The starting design is a nanobody modelled against the flagellar protein FliT from Laribacter hongkongensis, lying across a largely helical surface with its aromatic CDR2 loop at the centre. All structures, and the direction of every change in binding, come from computation and have not been checked by experiment.

Target sequence: MAMSEPVHELHSVLRQLEAWLNSSGEDVSQLEAALTRYSEQAALLADLLEQDSVPADQLSGLAELHQRVFALMQSRHADLAHQLSSERQVTRIQRAYGG

Starting nanobody sequence: QVQLQESGGGLEQPGGSLRLSCATSGVDFSILAVGWYRQAPGKQRELVATFFFFFYTRYADFVEGRFTISRDNAKNTVYLQMNGLRPEDTAVYYCHAIYLDEEEGKIDHYWGQGTQVTVSS

Here is the predicted structure of the unmutated complex.
Amino acid sequence: MAMSEPVHELHSVLRQLEAWLNSSGEDVSQLEAALTRYSEQAALLADLLEQDSVPADQLSGLAELHQRVFALMQSRHADLAHQLSSERQVTRIQRAYGG
Amino acid sequence: QVQLQESGGGLEQPGGSLRLSCATSGVDFSILAVGWYRQAPGKQRELVATFFFFFYTRYADFVEGRFTISRDNAKNTVYLQMNGLRPEDTAVYYCHAIYLDEEEGKIDHYWGQGTQVTVSS
Repeated sequence: MAMSEPVHELHSVLRQLEAWLNSSGEDVSQLEAALTRYSEQAALLADLLEQDSVPADQLSGLAELHQRVFALMQSRHADLAHQLSSERQVTRIQRAYGG
Repeated sequence: QVQLQESGGGLEQPGGSLRLSCATSGVDFSILAVGWYRQAPGKQRELVATFFFFFYTRYADFVEGRFTISRDNAKNTVYLQMNGLRPEDTAVYYCHAIYLDEEEGKIDHYWGQGTQVTVSS
């Protein structure tokens, strides 16, 4: 059982997104790779969550980190949509942020 | 406590469209998942479309690109745009949320009352 594996990976990728969003943000391929990795690990954690297989105490730190990344992405929403090459990633951002 | 209120159901013809709305008591990061399930008579409740963790979206295979989940964070509302409706889409549609209750250290599930969608010629 990979308990904590998707939780650990999501912490890692969210920190990468946070760092990218706080930087000059010029390497769009790094952003796209991080968003892809996020989607992969979120899918794994979603499976565990549907099975009630994640202890609640493992999720609290993710909520806080998501809040920070969400705020940063929201402030840069239009700029990110313009920079991303994948229509799927642009659509994902627009649907999540109401943009 | 999380409260979920659905609206937008009704009667439509095959090929028609409906938009379902789910007003939440707040879109915050204690909500781990929010989206839509459906239940047809005599069947088990099944996932239709759900946001997980704000950035990840899951659709059931039967959606086949016809439905789109979205949210308006300023209005605390999650939507399901249903296009290309078919008679087999007839069901009660439920808003569903999975909530992290950090104070009690548990994960809770919440369901709306449901809104009926009927597709018939």

Numbering runs sequentially along each chain and follows no antibody scheme. The binder's F52 to Y56 cover a mostly nonpolar patch that includes target residues Y38, A42, A46, L49 and F70, while its R58 forms salt bridges with target D47 and E50. CDR3 lies against the target's A56, L59 and S60, and the framework meets its R95 and A96. Each variant is compared with the template, the best design up to that point.

Y56->V + Y59->T, both in CDR2, is expected to reduce affinity. The tyrosine at 56 covers target A42 and A43, whereas valine reaches only A42, and T59 loses a faint contact with target R95. The smaller side chains probably leave the surface less well covered, and the starting design remains the template.

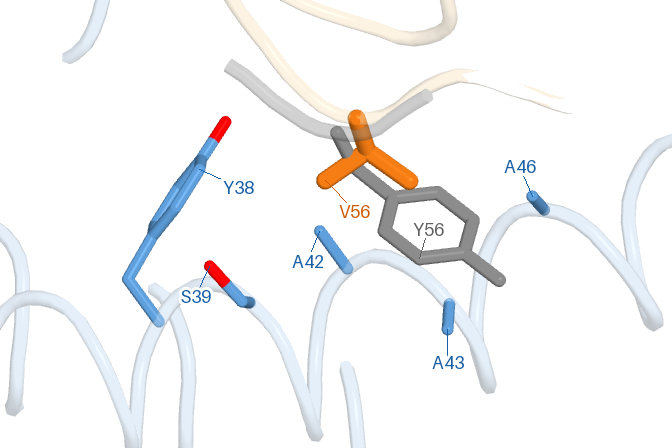
Y56->V near target Y38, A42, A43 and A46, with the old side chain in gray, the new one in orange and target residues in blue. Here and below, any dashes link polar atoms that lie close in one sampled model; only those that persist from model to model count as bonds in the text.

With L32->T + Y56->L, predicted binding is much weaker. In the template, L32 of CDR1 touches target L49, and Y56 lies over target A42 and A43. The variant cannot be placed reliably, so its contacts are unknown, though either mutation could remove useful nonpolar surface.

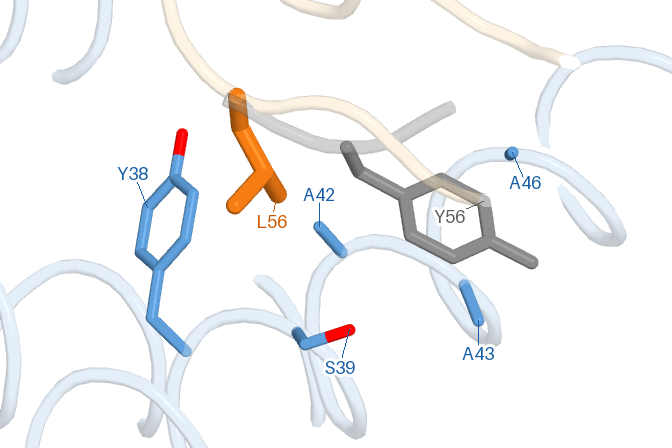
Y56->L beside target Y38, A42, A43 and A46.

S30->W + G105->D is expected to enhance affinity. In CDR1, a serine with no lasting contact becomes a tryptophan that lies against target L59, L62, A63 and H66 and hydrogen-bonds to H66. In CDR3, a glycine that only brushes target A56 becomes an aspartate that touches target D57 and hydrogen-bonds to S60. The broad indole suits this nonpolar stretch of helix, but both mutations add contacts and either may contribute. This variant becomes the template.

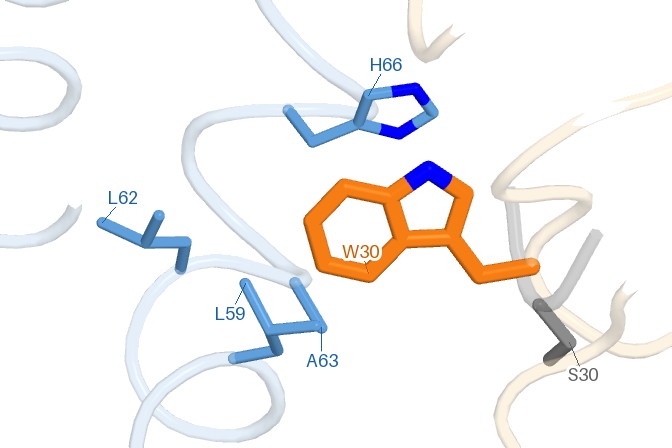
S30->W with target L59, L62, A63 and H66.

Predicted affinity falls with L32->F + E102->M. Phenylalanine meets the same target residues as leucine, L49 and L59, while M102 in CDR3 loses the glutamate's contact with target A63. The binder's L100 also slips off target L59, so the larger ring may disturb its neighbours without reaching anything new.

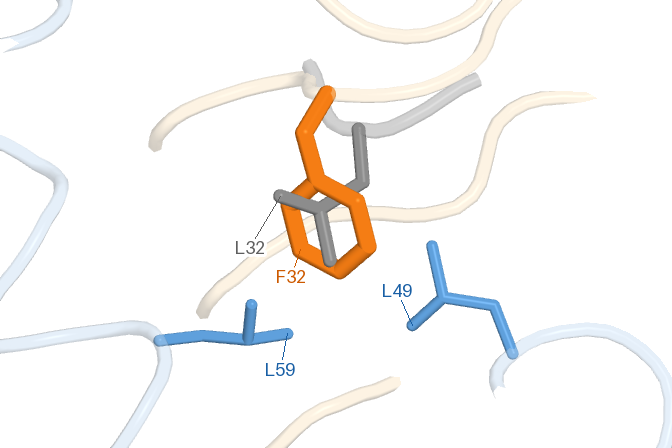
L32->F next to target L49 and L59.

For W30->P + F54->E, the modelled interaction gets weaker. Proline keeps only target A63 from the tryptophan's site. In CDR2, F54 lies among target L14, Y38, H66, V69 and F70, but glutamate retains just H66 and F70 and loses the backbone hydrogen bond to Y38. Both mutations shed hydrophobic contact, and burying a charge here is probably costly.

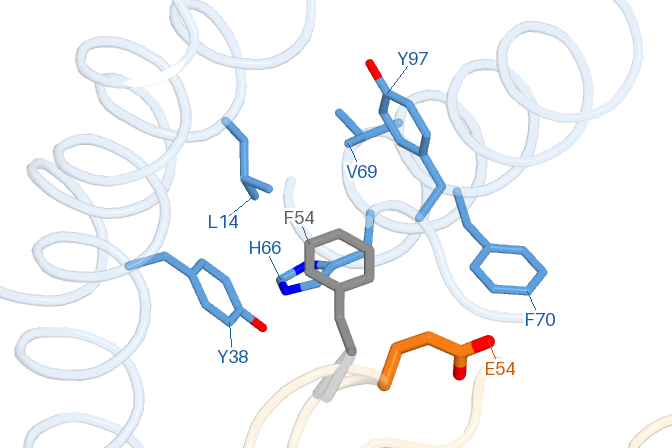
F54->E among target L14, Y38, H66, V69, F70 and Y97.

R58->S + D105->A makes predicted affinity much lower. At the end of CDR2, R58 pairs with target D47 and E50 and hydrogen-bonds to the backbone of A43; serine, short and uncharged, does none of this. Alanine at 105 gives up the hydrogen bond to target S60. Losing polar anchors in two loops at once plausibly explains the drop.

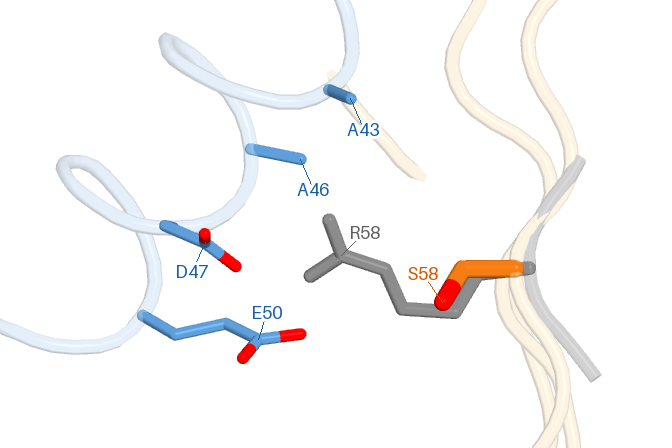
R58->S facing target A43, A46, D47 and E50.

With F55->L + K106->E, predicted binding is stronger, and both mutations enter the template. Leucine in CDR2 keeps the backbone hydrogen bond to target Y38 and the contacts with Y38, R92 and I93, but loses L35, M73 and Y97. The neighbouring binder residue F54 gains target L17 and a backbone hydrogen bond to H66, so a smaller side chain may let the loop settle better. Position 106 in CDR3 only grazes target A56 with either charge, and its share is unknown.

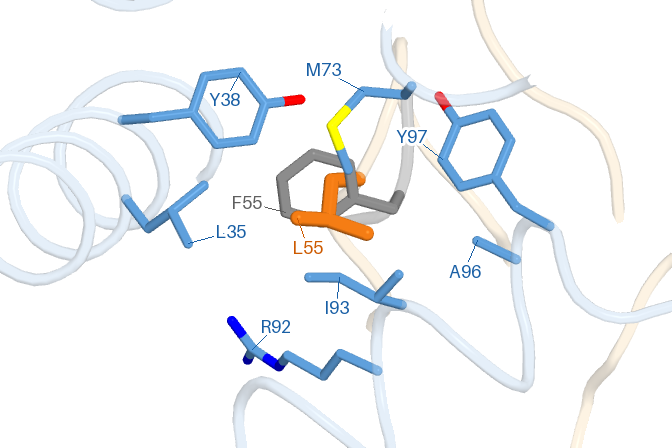
F55->L amid target L35, Y38, M73, R92, I93 and Y97.

Predicted affinity rises with F54->I + Y99->L, which gives a new template. Isoleucine preserves the backbone hydrogen bonds to target Y38, H66 and Y97 and still touches L14, V69 and F70, though no longer L17 or M73. Position 99 in CDR3 has no persistent target contact before or after. The contacts do not explain the gain, but they show that an aliphatic side chain can occupy the site at 54.

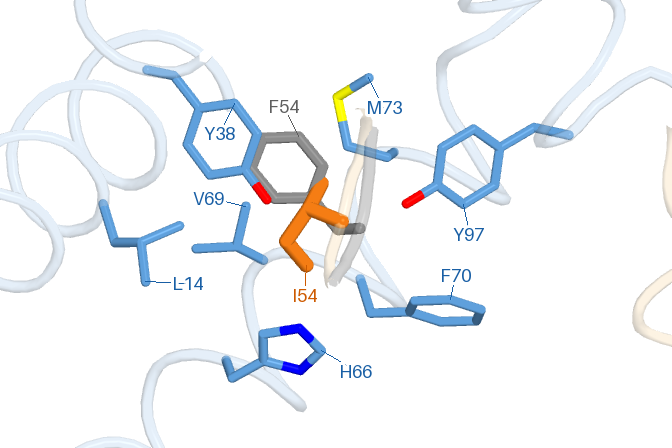
F54->I among target L14, Y38, H66, V69, F70, M73 and Y97.

R58->Y + I107->F is expected to reduce affinity sharply, and the model finds no dependable placement for the variant. Tyrosine cannot reproduce the arginine's salt bridges with target D47 and E50. In CDR3, I107 fits against target L49, A56 and L59, where a rigid ring might be too bulky.

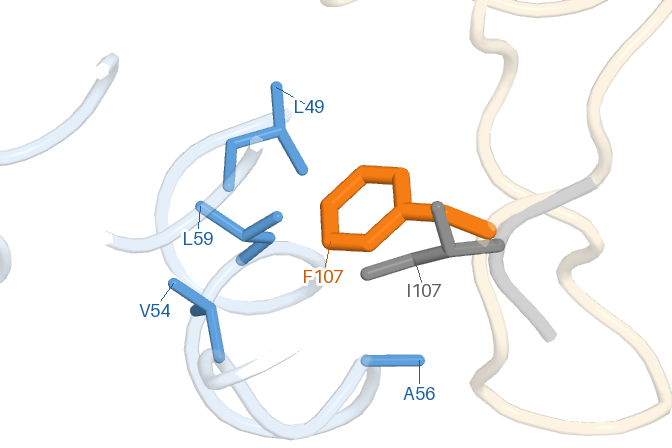
I107->F laid onto the template's pose, with target L49, V54, A56 and L59.

For W30->D + I54->E, predicted binding is far weaker, again without a trustworthy arrangement of the complex. The template's W30 covers target L59, L62 and A63, and its I54 sits by target L14, V69 and F70. Carboxylates at both sites would presumably shed water without finding a compensating partner.

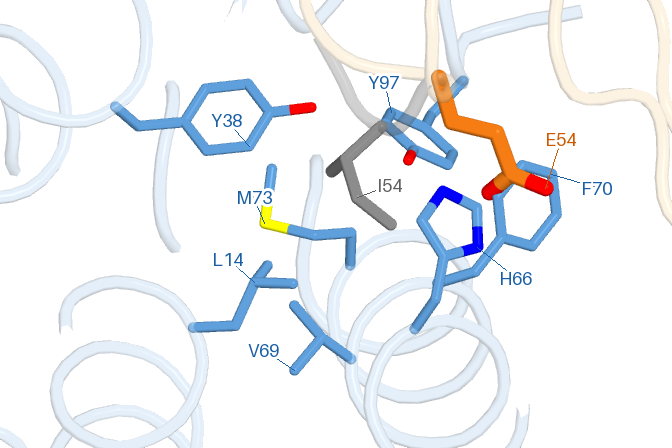
I54->E superimposed on the template's pose, near target L14, Y38, H66, V69 and F70.

W30->D + F53->G lowers predicted affinity. Aspartate only skims target A63 and Q67. Glycine removes the CDR2 ring that covers target A42, L45, A46 and L49, and the binder's F52 picks up A42 and L45. That partial replacement may soften the loss of two large hydrophobic side chains.

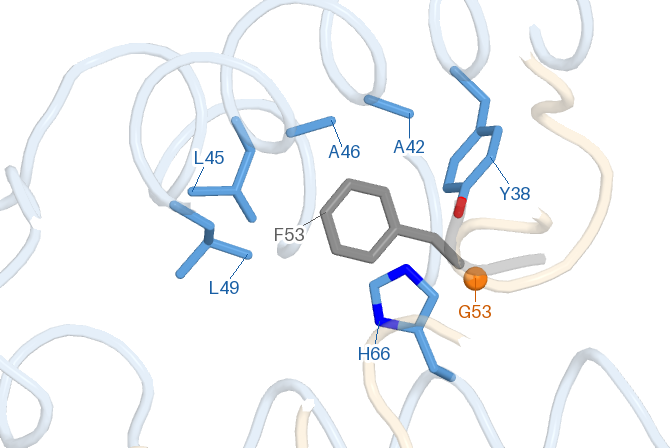
F53->G with target Y38, A42, L45, A46, L49 and H66.

The modelled interaction gets much weaker with F52->L + D105->T. In CDR2, F52 spans target A46, L49 and E50, while leucine holds only A46. Threonine at 105 fails to keep the hydrogen bond to target S60. The binder's W30 also loses target L59, L62 and its bond to H66, suggesting a shift that spreads beyond the mutated sites.

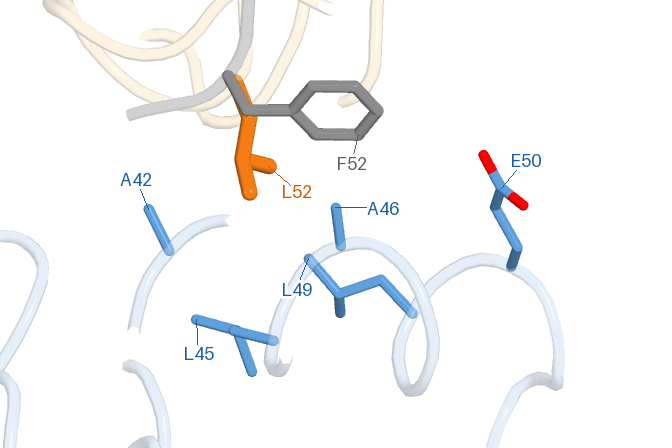
F52->L beside target A42, L45, A46, L49 and E50.

Predicted affinity is lower for F51->L + I98->L. In CDR2, leucine at 51 keeps target A96 but loses R95, whose long side chain can lie well against an aromatic face. In CDR3, L98 lacks the isoleucine's contact with target L49, as now does the binder's L32. Both mutations preserve hydrophobicity, so reach and shape seem to matter.

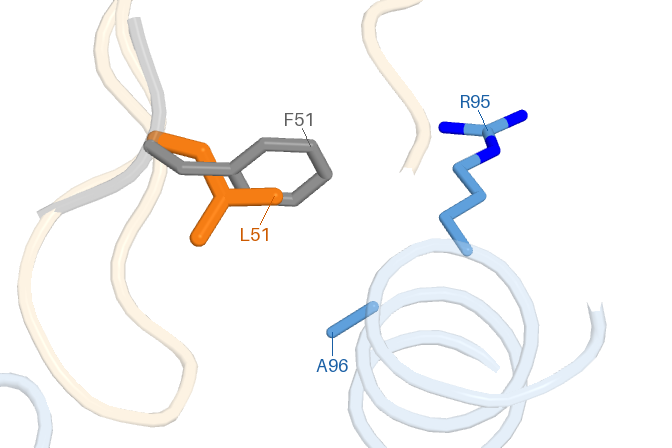
F51->L next to target R95 and A96.

With R58->Y + L100->I, predicted affinity falls steeply. Tyrosine makes no stable target contact, forfeiting the salt bridges with D47 and E50. In CDR3, I100 keeps target A56 and S60 but loses L59. Every variant lacking R58 has fared much worse, which points to the charge pairing, although each also carries a second mutation.

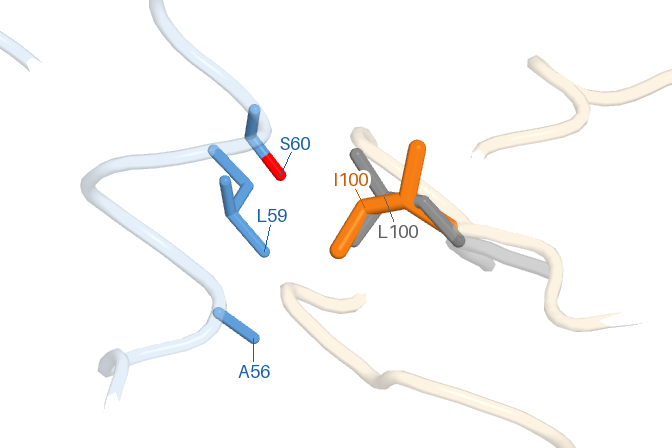
L100->I against target A56, L59 and S60.

F52->L + Y56->F is expected to reduce affinity greatly. This time L52 moves toward target A42 and L45, keeping A46 but leaving L49 and E50, while F56 keeps target A42 and A43 and loses A46. The binder's W30 again loses target L59, L62 and its bond to H66. That recurrence with L52 suggests that the ring at 52 helps position the whole binder.

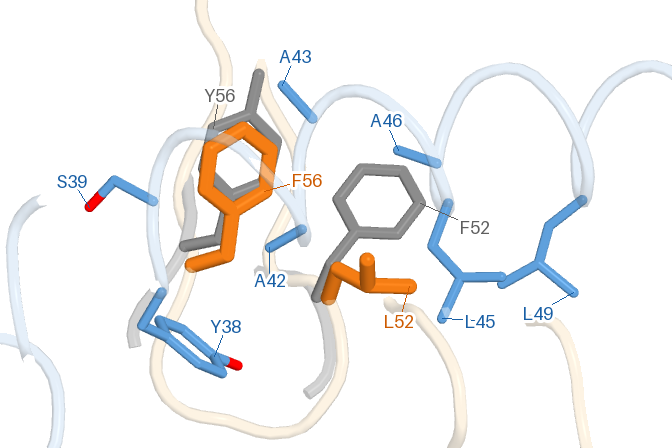
Y56->F and F52->L near target Y38, A42, A43, L45, A46 and L49.

Predicted binding is much weaker with F53->G + L55->G. G53 gives up the patch around target L45 and L49, and G55 loses the contacts with target Y38, I93 and Y97 along with the backbone hydrogen bond to Y38. Although the binder's F52 again picks up target A42 and L45, the glycines probably leave CDR2 both hollow and too flexible.

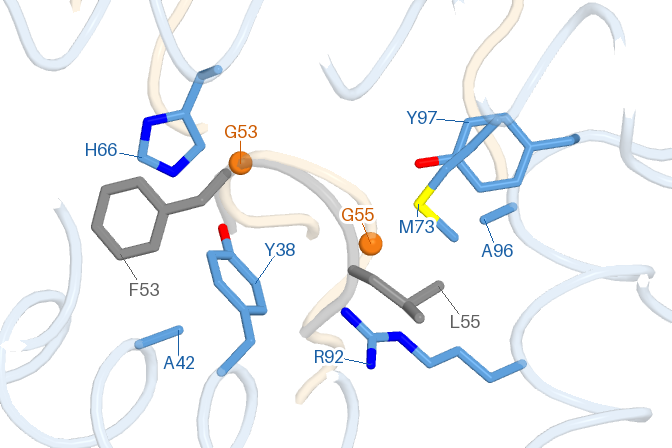
L55->G and F53->G with target Y38, A42, H66, M73, R92 and Y97.

For F53->H + E102->M, predicted affinity is far lower, and the binder's position becomes uncertain. Histidine offers a smaller, polar ring to the nonpolar target residues A42, L45, A46 and L49. Since E102 only brushes target S60 and A63, position 53 is the likelier cause, though E102->M also appears in an earlier variant with weaker predicted binding.

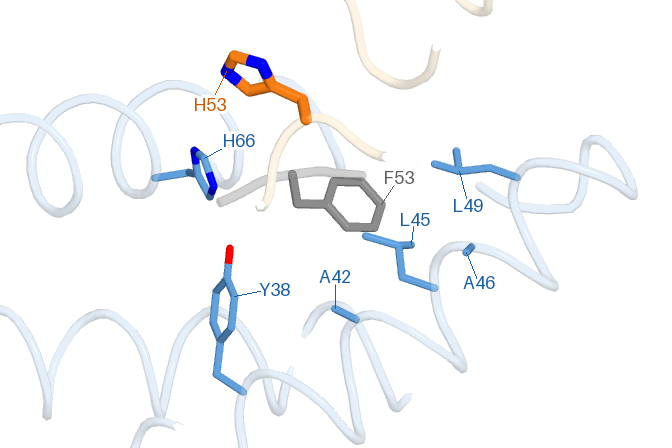
F53->H beside target Y38, A42, L45, A46, L49 and H66.

The best design overall carries S30->W + F54->I + L55 in place of F55, together with Y99->L + G105->D + K106->E. Its predicted affinity is far higher than that of the starting design, and its interface is modelled with confidence.

Final nanobody sequence: QVQLQESGGGLEQPGGSLRLSCATSGVDFWILAVGWYRQAPGKQRELVATFFFILYTRYADFVEGRFTISRDNAKNTVYLQMNGLRPEDTAVYYCHAILLDEEEDEIDHYWGQGTQVTVSS

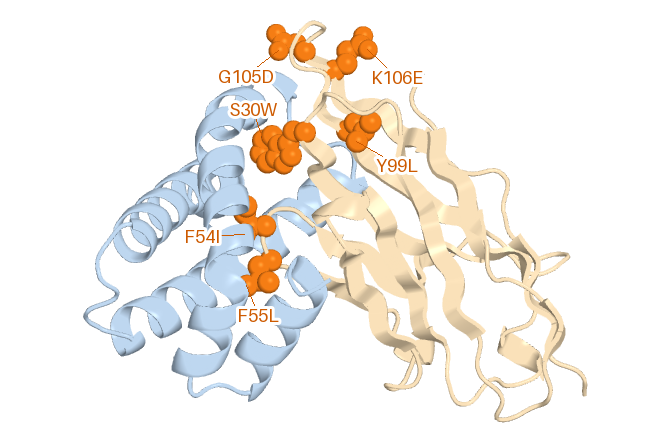
The whole final complex, with the target in pale blue, the binder in pale orange and the side chains that differ from the start as orange spheres.

Because the mutations come in pairs, the lessons for individual positions are inferences. The predictions favor a hydrophobic CDR2 with a particular shape: phenylalanines at binder positions 52 and 53 over the target helix from A42 to E50, and aliphatic side chains at 54 and 55, whose backbone hydrogen-bonds to target Y38. Around this core they favor F51 against target R95, Y56 over target A42 and A43, and W30 along target L59 to H66. Binder residues L32, I98, L100 and I107 complete the nonpolar cover of target L49, A56 and L59.

The favored polar anchors are an arginine at binder position 58 for target D47 and E50, and an aspartate at 105 for target S60. The predictions argue against acidic residues at binder positions 30 and 54, glycine or histidine at 53, leucine at 52, and loss of the positive charge at 58. Extra bulk is no general remedy: the modelled gains come with a large ring at a previously unused site and with smaller hydrophobic side chains at 54 and 55.